Substitutions in a nanobody against a Streptomyces oxidoreductase

The target was a nitroreductase family deazaflavin-dependent oxidoreductase from Streptomyces.

Target sequence: MTGRGTPQGYGSRAEYNIPIINEYRANSAEKGPDERGAGLLLLTTTGARSGLPRTSPLGYSTDAGRLVVVGAKGGTPSHPDWYRNLLANPEVTVEQGSETFHARATEVTGTERNRLYAQHLGLFPDYRDYEQKTDRVFPVVVLERIDG

Starting nanobody, numbered sequentially along the chain: QVQLVESGGGSVQAGGSLRLSCAASGYTSSRYLMGWFRQAPGKEREGVAALVTSSGTTYYADSVKGRFTVSLDNAKNTVYLQMNSLKPEDTALYYCAAVRLWSGRSGTDILKEYWGQGTQVTVSA

Structure prediction before any mutation:
């Protein structure tokens, strides 16, 4: 959601996501990575508690053809639900531009995580502000297309 | 960047009306989802109404449909929330928010959020 001065007690991003998802899908011809390899995708995970599909719009960066997303949730103290969901079921659906495909989500750790995170920060500098709000280490996740 | 300043909050009796304003500065030609959120004491914040600046498409929470209208004055860069037939359940701190949408090419400001400080609306029985 937002991390900037958000009062405690704000709800999940789910009710905010519907208009963004609708706008994304309505404008599919205008989407794709920019010249620096950054963009917006829709990630659909299986709800860890509910078993139902959950769709989240996420900014992404690219690295060697792989899509990279970061679980900042605006610097809130807890990880985003989509991250928890993909830990339980790492097979996810991605909408990128007009294309929809299945992907496998893999959390990246250690030196590789730090490298990918630094690249992501270069494209999304607001994440530095999010870091100031929490001691939580933001998970970095790679999404790789699979045949499925 | 985008700064949002709300006004128009206050106290009103049930059945009354209020109009909230959200003046935006630093507003570019980019596409935004602009709207209103509210948080009542002891409750989680909820979306109330929103508008896509480029298309005029609007969204409303079920609880306010038919009573509230969101609108945009492009000349003034101001989003309004007209609240009619107010109920005590509408009492809340109302926030204006803007989310930067994709502007025809992906960029690093995609989904950047901007929030106002909030304006109190109190509806007495």
């Amino acid at each position: 959601m937002t991390g900037r001065g958000t009062p405690q007690g704000y709800g999940s991003r789910a009710e905010y996501n519907i208009p963004i998802i609708n706008e994304y899908r309505a404008n599919s011809a205008e989407k794709g990575p920019d010249e620096r390899g950054a963009g917006l995708l829709l990630l659909t995970t299986t709800g860890a508690r509910s078993g139902l599909p959950r769709t989240s719009p996420l900014g992404y960066s690219t690295d060697a053809g792989r899509l990279v997303v970061v679980g900042a949730k605006g610097g809130t103290p807890s990880h985003p639900d989509w991250y928890r969901n993909l830990l339980a079921n790492p097979e996810v659906t991605v909408e990128q531009g007009s294309e929809t495909f299945h992907a496998r989500a893999t959390e990246v750790t250690g030196t590789e995580r730090n490298r990918l995170y630094a690249q992501h920060l270069g494209l999304f500098p607001d994440y530095r502000d999010y870091e100031q709000k929490t001691d939580r280490v933001f998970p970095v996740v790679v999404l790789e297309r699979i045949d499925g | 960047q985008v700064q949002l300043v709300e006004s128009g909050g206050g106290s009103v009796q049930a059945g009354g009306s209020l109009r909230l304003s959200c003046a935006a500065s630093g507003y570019t030609s980019s596409r935004y989802l602009m709207g209103w959120f509210r948080q009542a004491p002891g409750k989680e914040r909820e979306g109330v109404a929103a508008l896509v600046t480029s298309s005029g498409t609007t969204y409303y929470a079920d609880s306010v449909k038919g009573r509230f209208t969101v609108s945009l004055d492009n000349a003034k860069n101001t989003v309004y929330l007209q609240m009619n037939s107010l109920k005590p359940e509408d009492t809340a701190l109302y926030y204006c928010a803007a989310v930067r949408l994709w502007s025809g090419r992906s960029g690093t400001d995609i989904l950047k959020e901007y929030w106002g400080q909030g304006t109190q609306v109190t509806v007495s029985a």

All structures and changes in binding described here came from computation, not from measurement.

(1) The first candidate carried T108R in the nanobody's CDR3 loop and ranked about level with the starting design. Thr108 had rested against the target's Leu123. The arginine lay against target Pro125 instead, but brought its positive charge near target Arg36, and the binder's Arg105 lost contact with target Asp34. Trading one packing partner for another, beside a like charge, apparently offered no net gain. The starting design remained the current lead.

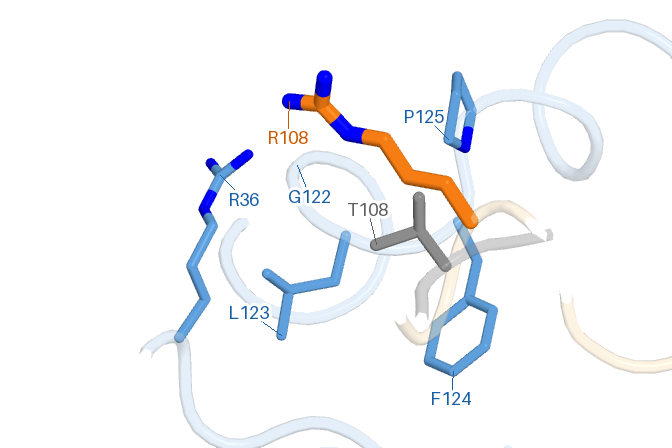
T108R near target Arg36, Leu123 and Pro125, with the old side chain in gray, the new one in orange and target residues in blue. Dashes in these pictures mark polar contacts in a single prediction; the text goes by what most predictions agree on, which may be fewer bonds.

(2) E113K, a charge reversal in CDR3, was computed to be roughly neutral. Glu113 had only grazed target Arg4 and Arg13, whereas the lysine lay against target Glu15 in a shifted pose. The binder gained contacts with target Ala14 and Tyr16, but its Trp102 left target Glu30, and its Leu111 left target Ile20 and Pro57. These gains and losses may have cancelled, and the substitution was not kept.

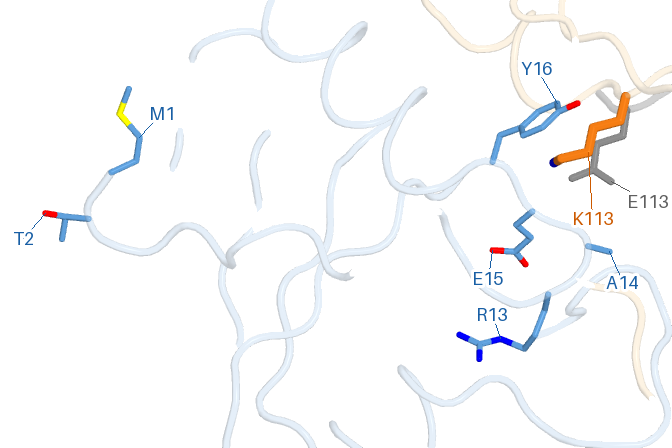
E113K with the target's Arg13, Ala14, Glu15 and Tyr16.

(3) With S106K, also in CDR3, the ranking was essentially unchanged. The serine had been at the edge of contact with target Asp34, and the longer lysine merely brushed Asp34 and Arg36, forming no salt bridge. The neighboring binder residue Arg105 again lost its contact with Asp34. Placing a positive charge near an acidic residue did not ensure that they paired, and Ser106 stayed.

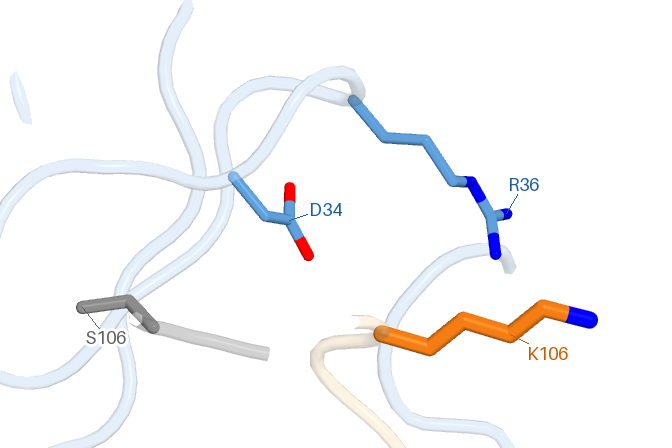
S106K beside target Asp34 and Arg36, with the old binder laid onto the new pose.

(4) I110G removed a CDR3 side chain entirely, and the candidate was neither superior nor inferior by the score. Ile110 had packed against target Gly39 and Leu40, while glycine held no lasting contact. As the pose shifted, binder Trp102 moved from target Glu30 to Glu23, Tyr24 and Leu40, and contacts with target Asn27 and Asp34 disappeared. The tryptophan's new packing may have compensated for the missing isoleucine. The current lead was retained.

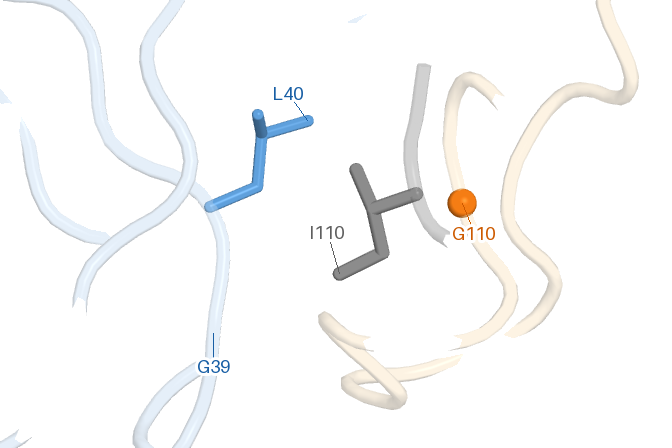
I110G next to target Gly39 and Leu40.

(5) The CDR3 substitution L101Y ranked about the same as the current lead. Leucine had touched both Ile20 and Glu23 on a target helix, but the bulkier tyrosine kept only Glu23. In the adjusted pose, binder Thr108 gained a backbone-to-backbone hydrogen bond with target Leu123 and contact with Pro125, and binder Leu111 reached target Leu58, while the contact with target Asp34 was lost. An aromatic ring thus seemed tolerable here, though it was not adopted.

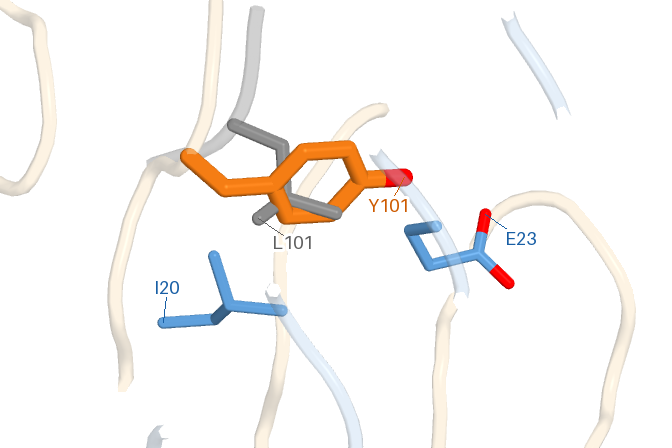
L101Y alongside Ile20 and Glu23 of the target.

(6) R105K exchanged one positive CDR3 residue for another and made no appreciable difference by the score. Arginine had leaned on target Asp34, which lysine scarcely reached after a shift in pose. Several earlier candidates had also lost this contact without penalty, suggesting that it contributed little. The starting design was still the current lead.

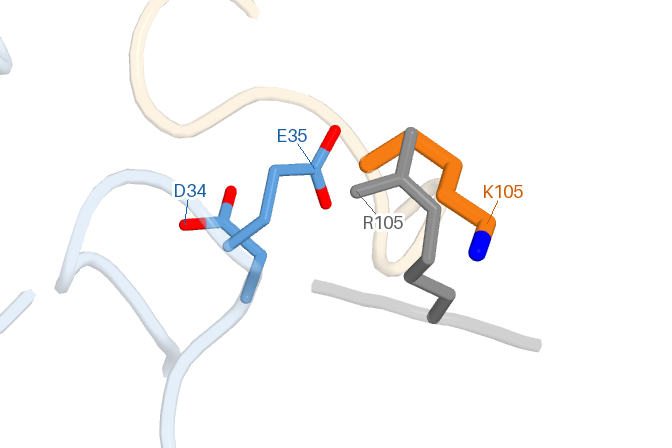
R105K near target Asp34 and Glu35, with the old binder superimposed on the new pose.

(7) L33V, in CDR1, was computed to be favorable. Leu33 had sat against target Pro19 and Ile20. The shorter valine kept Pro19 and gained a backbone hydrogen bond with target Tyr10. Elsewhere, binder Trp102 gained packing against target Glu23 and Tyr24, while binder Arg31 lost its hydrogen bond to target Asn27. A smaller hydrophobic side chain may have let the nanobody settle more snugly against the helix. This candidate became the current lead.

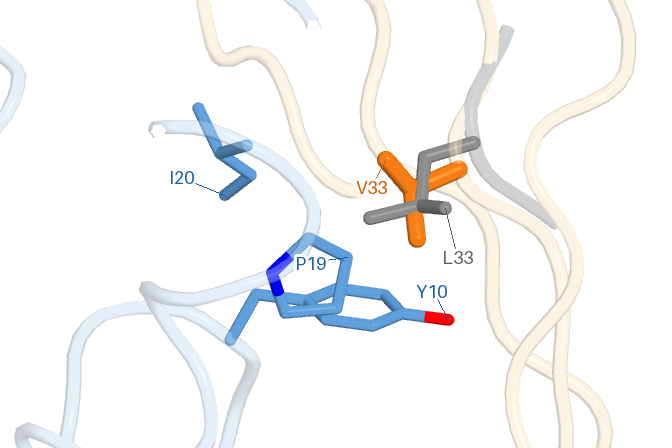
L33V among target Tyr10, Pro19 and Ile20.

(8) Adding G107I in CDR3 gave a candidate that ranked higher than the current lead. Glycine, having no side chain, had only skimmed target Asp34, Ala38, Leu123 and Phe124. Isoleucine packed against Ala38, Gly39 and Phe124, taking over the Gly39 contact from binder Ile110. Its branched hydrocarbon probably covered a nonpolar patch that had been underused. G107I was carried forward together with L33V.

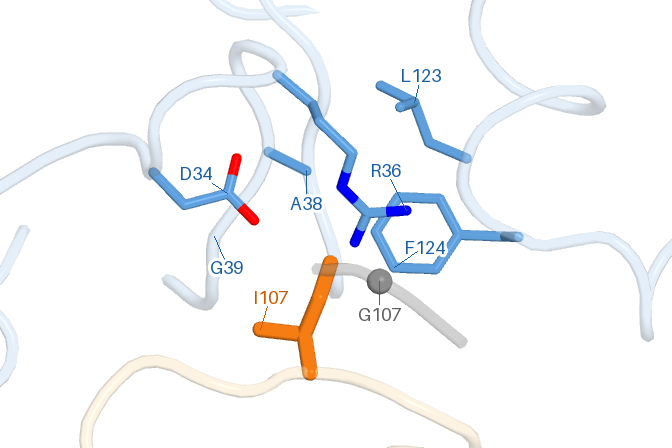
G107I with surrounding target residues, including Ala38, Gly39 and Phe124.

(9) The candidate with E113V in CDR3 was inferior by the score. In the current lead, Glu113 now packed against target Tyr10 and hydrogen-bonded to its backbone. Valine preserved the packing but could not make that bond. The pose shifted and binder Phe37 lost Tyr10, although contacts formed with target Tyr16 and Leu58. A looser hold on Tyr10 was the likely cost, and the earlier, neutral E113K had been tested before this hydrogen bond existed. Glu113 was kept.

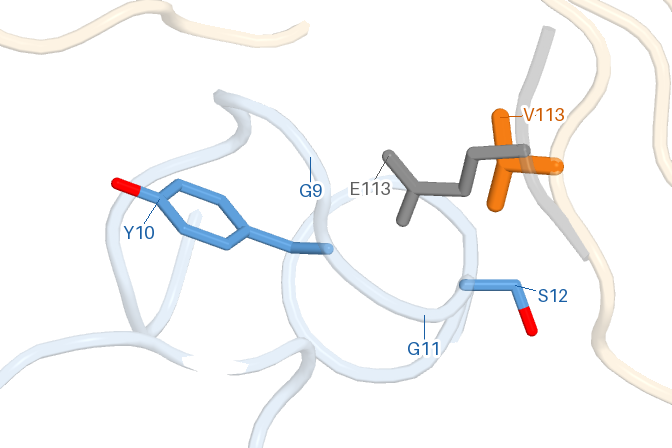
E113V beside the target segment from Gly9 to Ser12, including Tyr10.

(10) L101E put a negative charge into CDR3 and ranked far lower. Leu101 had lain against target Ile20 and Glu23, but the glutamate candidate could not be placed on the target with confidence, so its contacts could not be interpreted. A carboxylate would plausibly be ill suited between a hydrophobic isoleucine and another glutamate, where uncharged tyrosine had been tolerated. Leucine stayed.

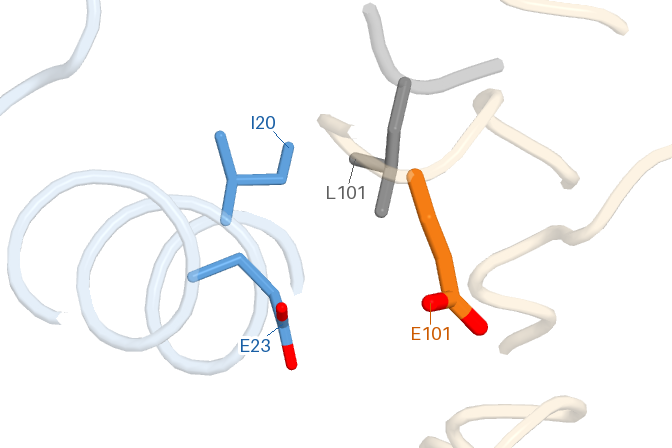
The L101E site with target Ile20 and Glu23.

(11) I110A shortened a CDR3 side chain and was superior by the score. Alanine still touched target Leu40, as isoleucine had, but the pose shifted. Binder Trp102 gained target Ile20, binder Ile107 gained Leu40, and binder Leu111 exchanged Leu40 for target Leu58. A methyl group may have preserved the contact while leaving its neighbors room to pack. Glycine had been neutral here, but that was before Val33 and Ile107 were present, so the two were not directly comparable. I110A joined the current lead.

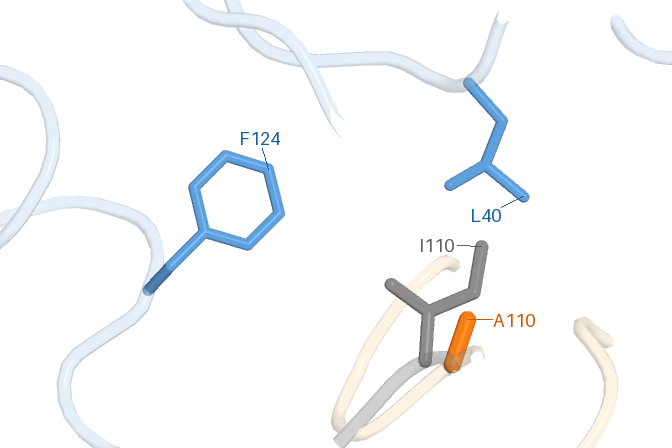
I110A with the target's Leu40 and Phe124.

(12) At the next CDR3 position, L111Q was computed to be unfavorable. Leucine had contacted three nonpolar target residues, Ile20, Pro57 and Leu58. In a shifted pose, glutamine touched target Leu40 and Pro57 and hydrogen-bonded to the Pro57 backbone, while binder Trp102 lost Ile20. The new bond apparently did not repay the lost hydrophobic packing and the cost of taking an amide out of water. The substitution was dropped.

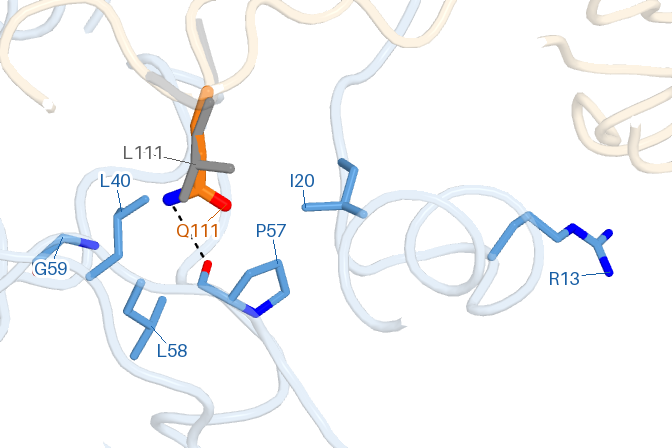
L111Q amid target residues including Ile20, Leu40, Pro57 and Leu58.

(13) A50I, in CDR2, was far inferior by the score. The small Ala50 side chain had packed against target Tyr10. No reliable arrangement of the complex emerged with isoleucine, so there were no new contacts to explain the result. One possibility was that the space beside Tyr10 could hold a methyl group but not a larger, branched side chain. The current lead kept its alanine.

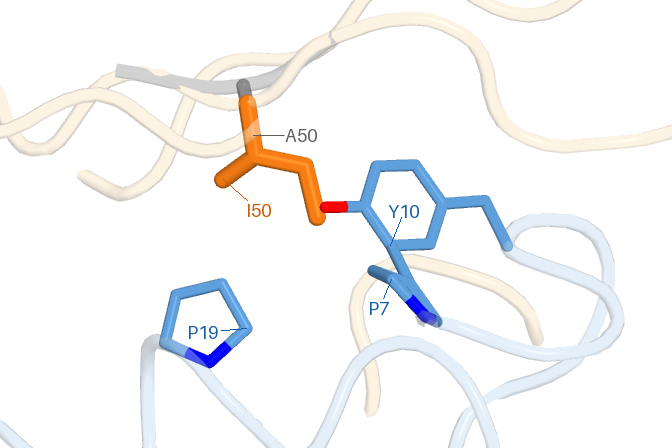
A50I near target Pro7, Tyr10 and Pro19, with the variant laid onto the earlier design's pose.

(14) The CDR3 substitution L111E ranked far below the current lead. Of leucine's target partners, Ile20, Pro57 and Leu58, glutamate kept only Leu58 as the pose moved, adding contact with target Lys73 and a hydrogen bond to Trp82. Binder Asp109 gained a hydrogen bond to target Tyr130, while binder Tyr59 lost target Ile18. The charge probably suited leucine's nonpolar site even less than glutamine's amide had, despite the added polar contacts. It was not carried forward.

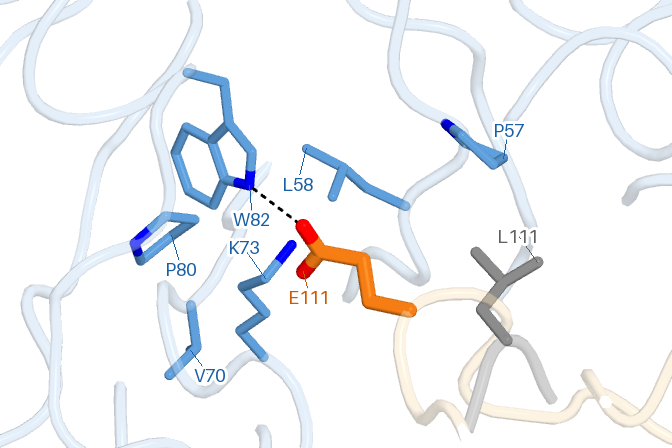
L111E with target Pro57, Leu58, Lys73 and Trp82, showing the old binder laid onto the new pose.

(15) L111G removed the same CDR3 side chain and ranked lower. The packing against target Ile20, Pro57 and Leu58 vanished with no stable contact in its place, the pose shifted, and binder Trp102 again lost Ile20. Because glycine introduced no polar side chain, this result suggested that leucine's hydrophobic bulk was valuable in itself. Leu111 was retained.

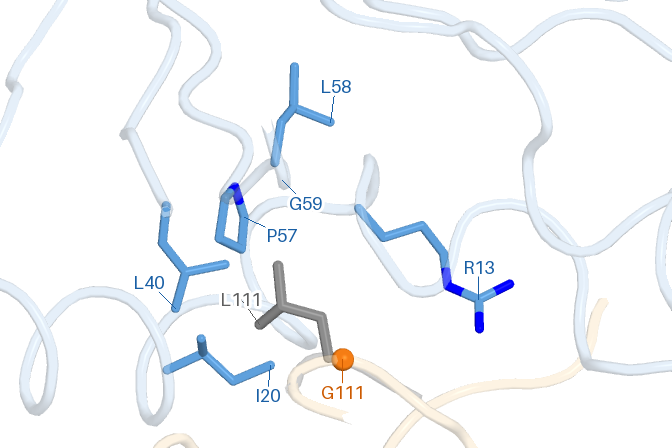
L111G and nearby target residues, including Ile20, Pro57 and Leu58.

The best design overall combined L33V, G107I and I110A. It ranked far higher than the starting nanobody, and its interface was predicted with confidence.

Final nanobody: QVQLVESGGGSVQAGGSLRLSCAASGYTSSRYVMGWFRQAPGKEREGVAALVTSSGTTYYADSVKGRFTVSLDNAKNTVYLQMNSLKPEDTALYYCAAVRLWSGRSITDALKEYWGQGTQVTVSA

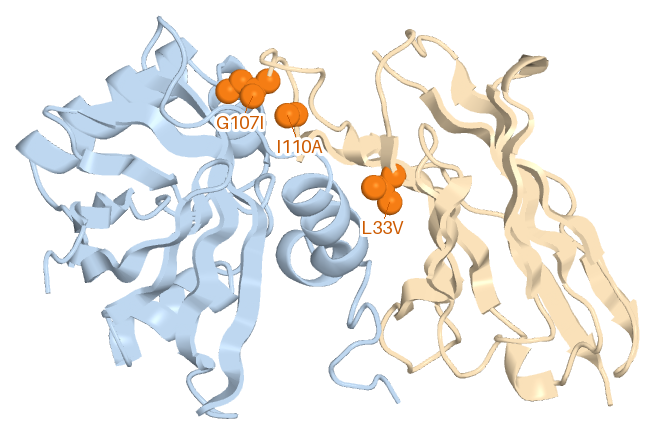
The whole final complex, with the target in pale blue, the binder in pale orange and the side chains changed by L33V, G107I and I110A as orange spheres.

Against this target, the predictions favored closely fitted hydrophobic packing, mostly from CDR3. Binder Val99, Leu101, Trp102 and Leu111 gathered around target Ile20, with Leu111 also reaching Pro57 and Leu58, while binder Ile107 covered target Ala38, Gly39, Leu40 and Phe124. The nanobody's framework residue Phe37 lay against target Tyr10, Gly11 and Tyr16. Salt bridges joined binder Arg31 to target Glu23 and binder Lys112 to target Asp126, although neither was tested by substitution.

The preferred size depended on the binder position. The predictions favored substantial nonpolar side chains at 107 and 111 and leucine at 101, where tyrosine was also tolerated, but smaller ones elsewhere: valine at 33 and alanine at 50 and 110. Glutamate was preferred to valine at 113 once it could reach the backbone of target Tyr10. Extra positive charge at 106, 108 or 113 brought no computed benefit. The changes to avoid, by these predictions, were a polar or absent side chain at 111 and, above all, added bulk at 50 or a negative charge at 101 or 111.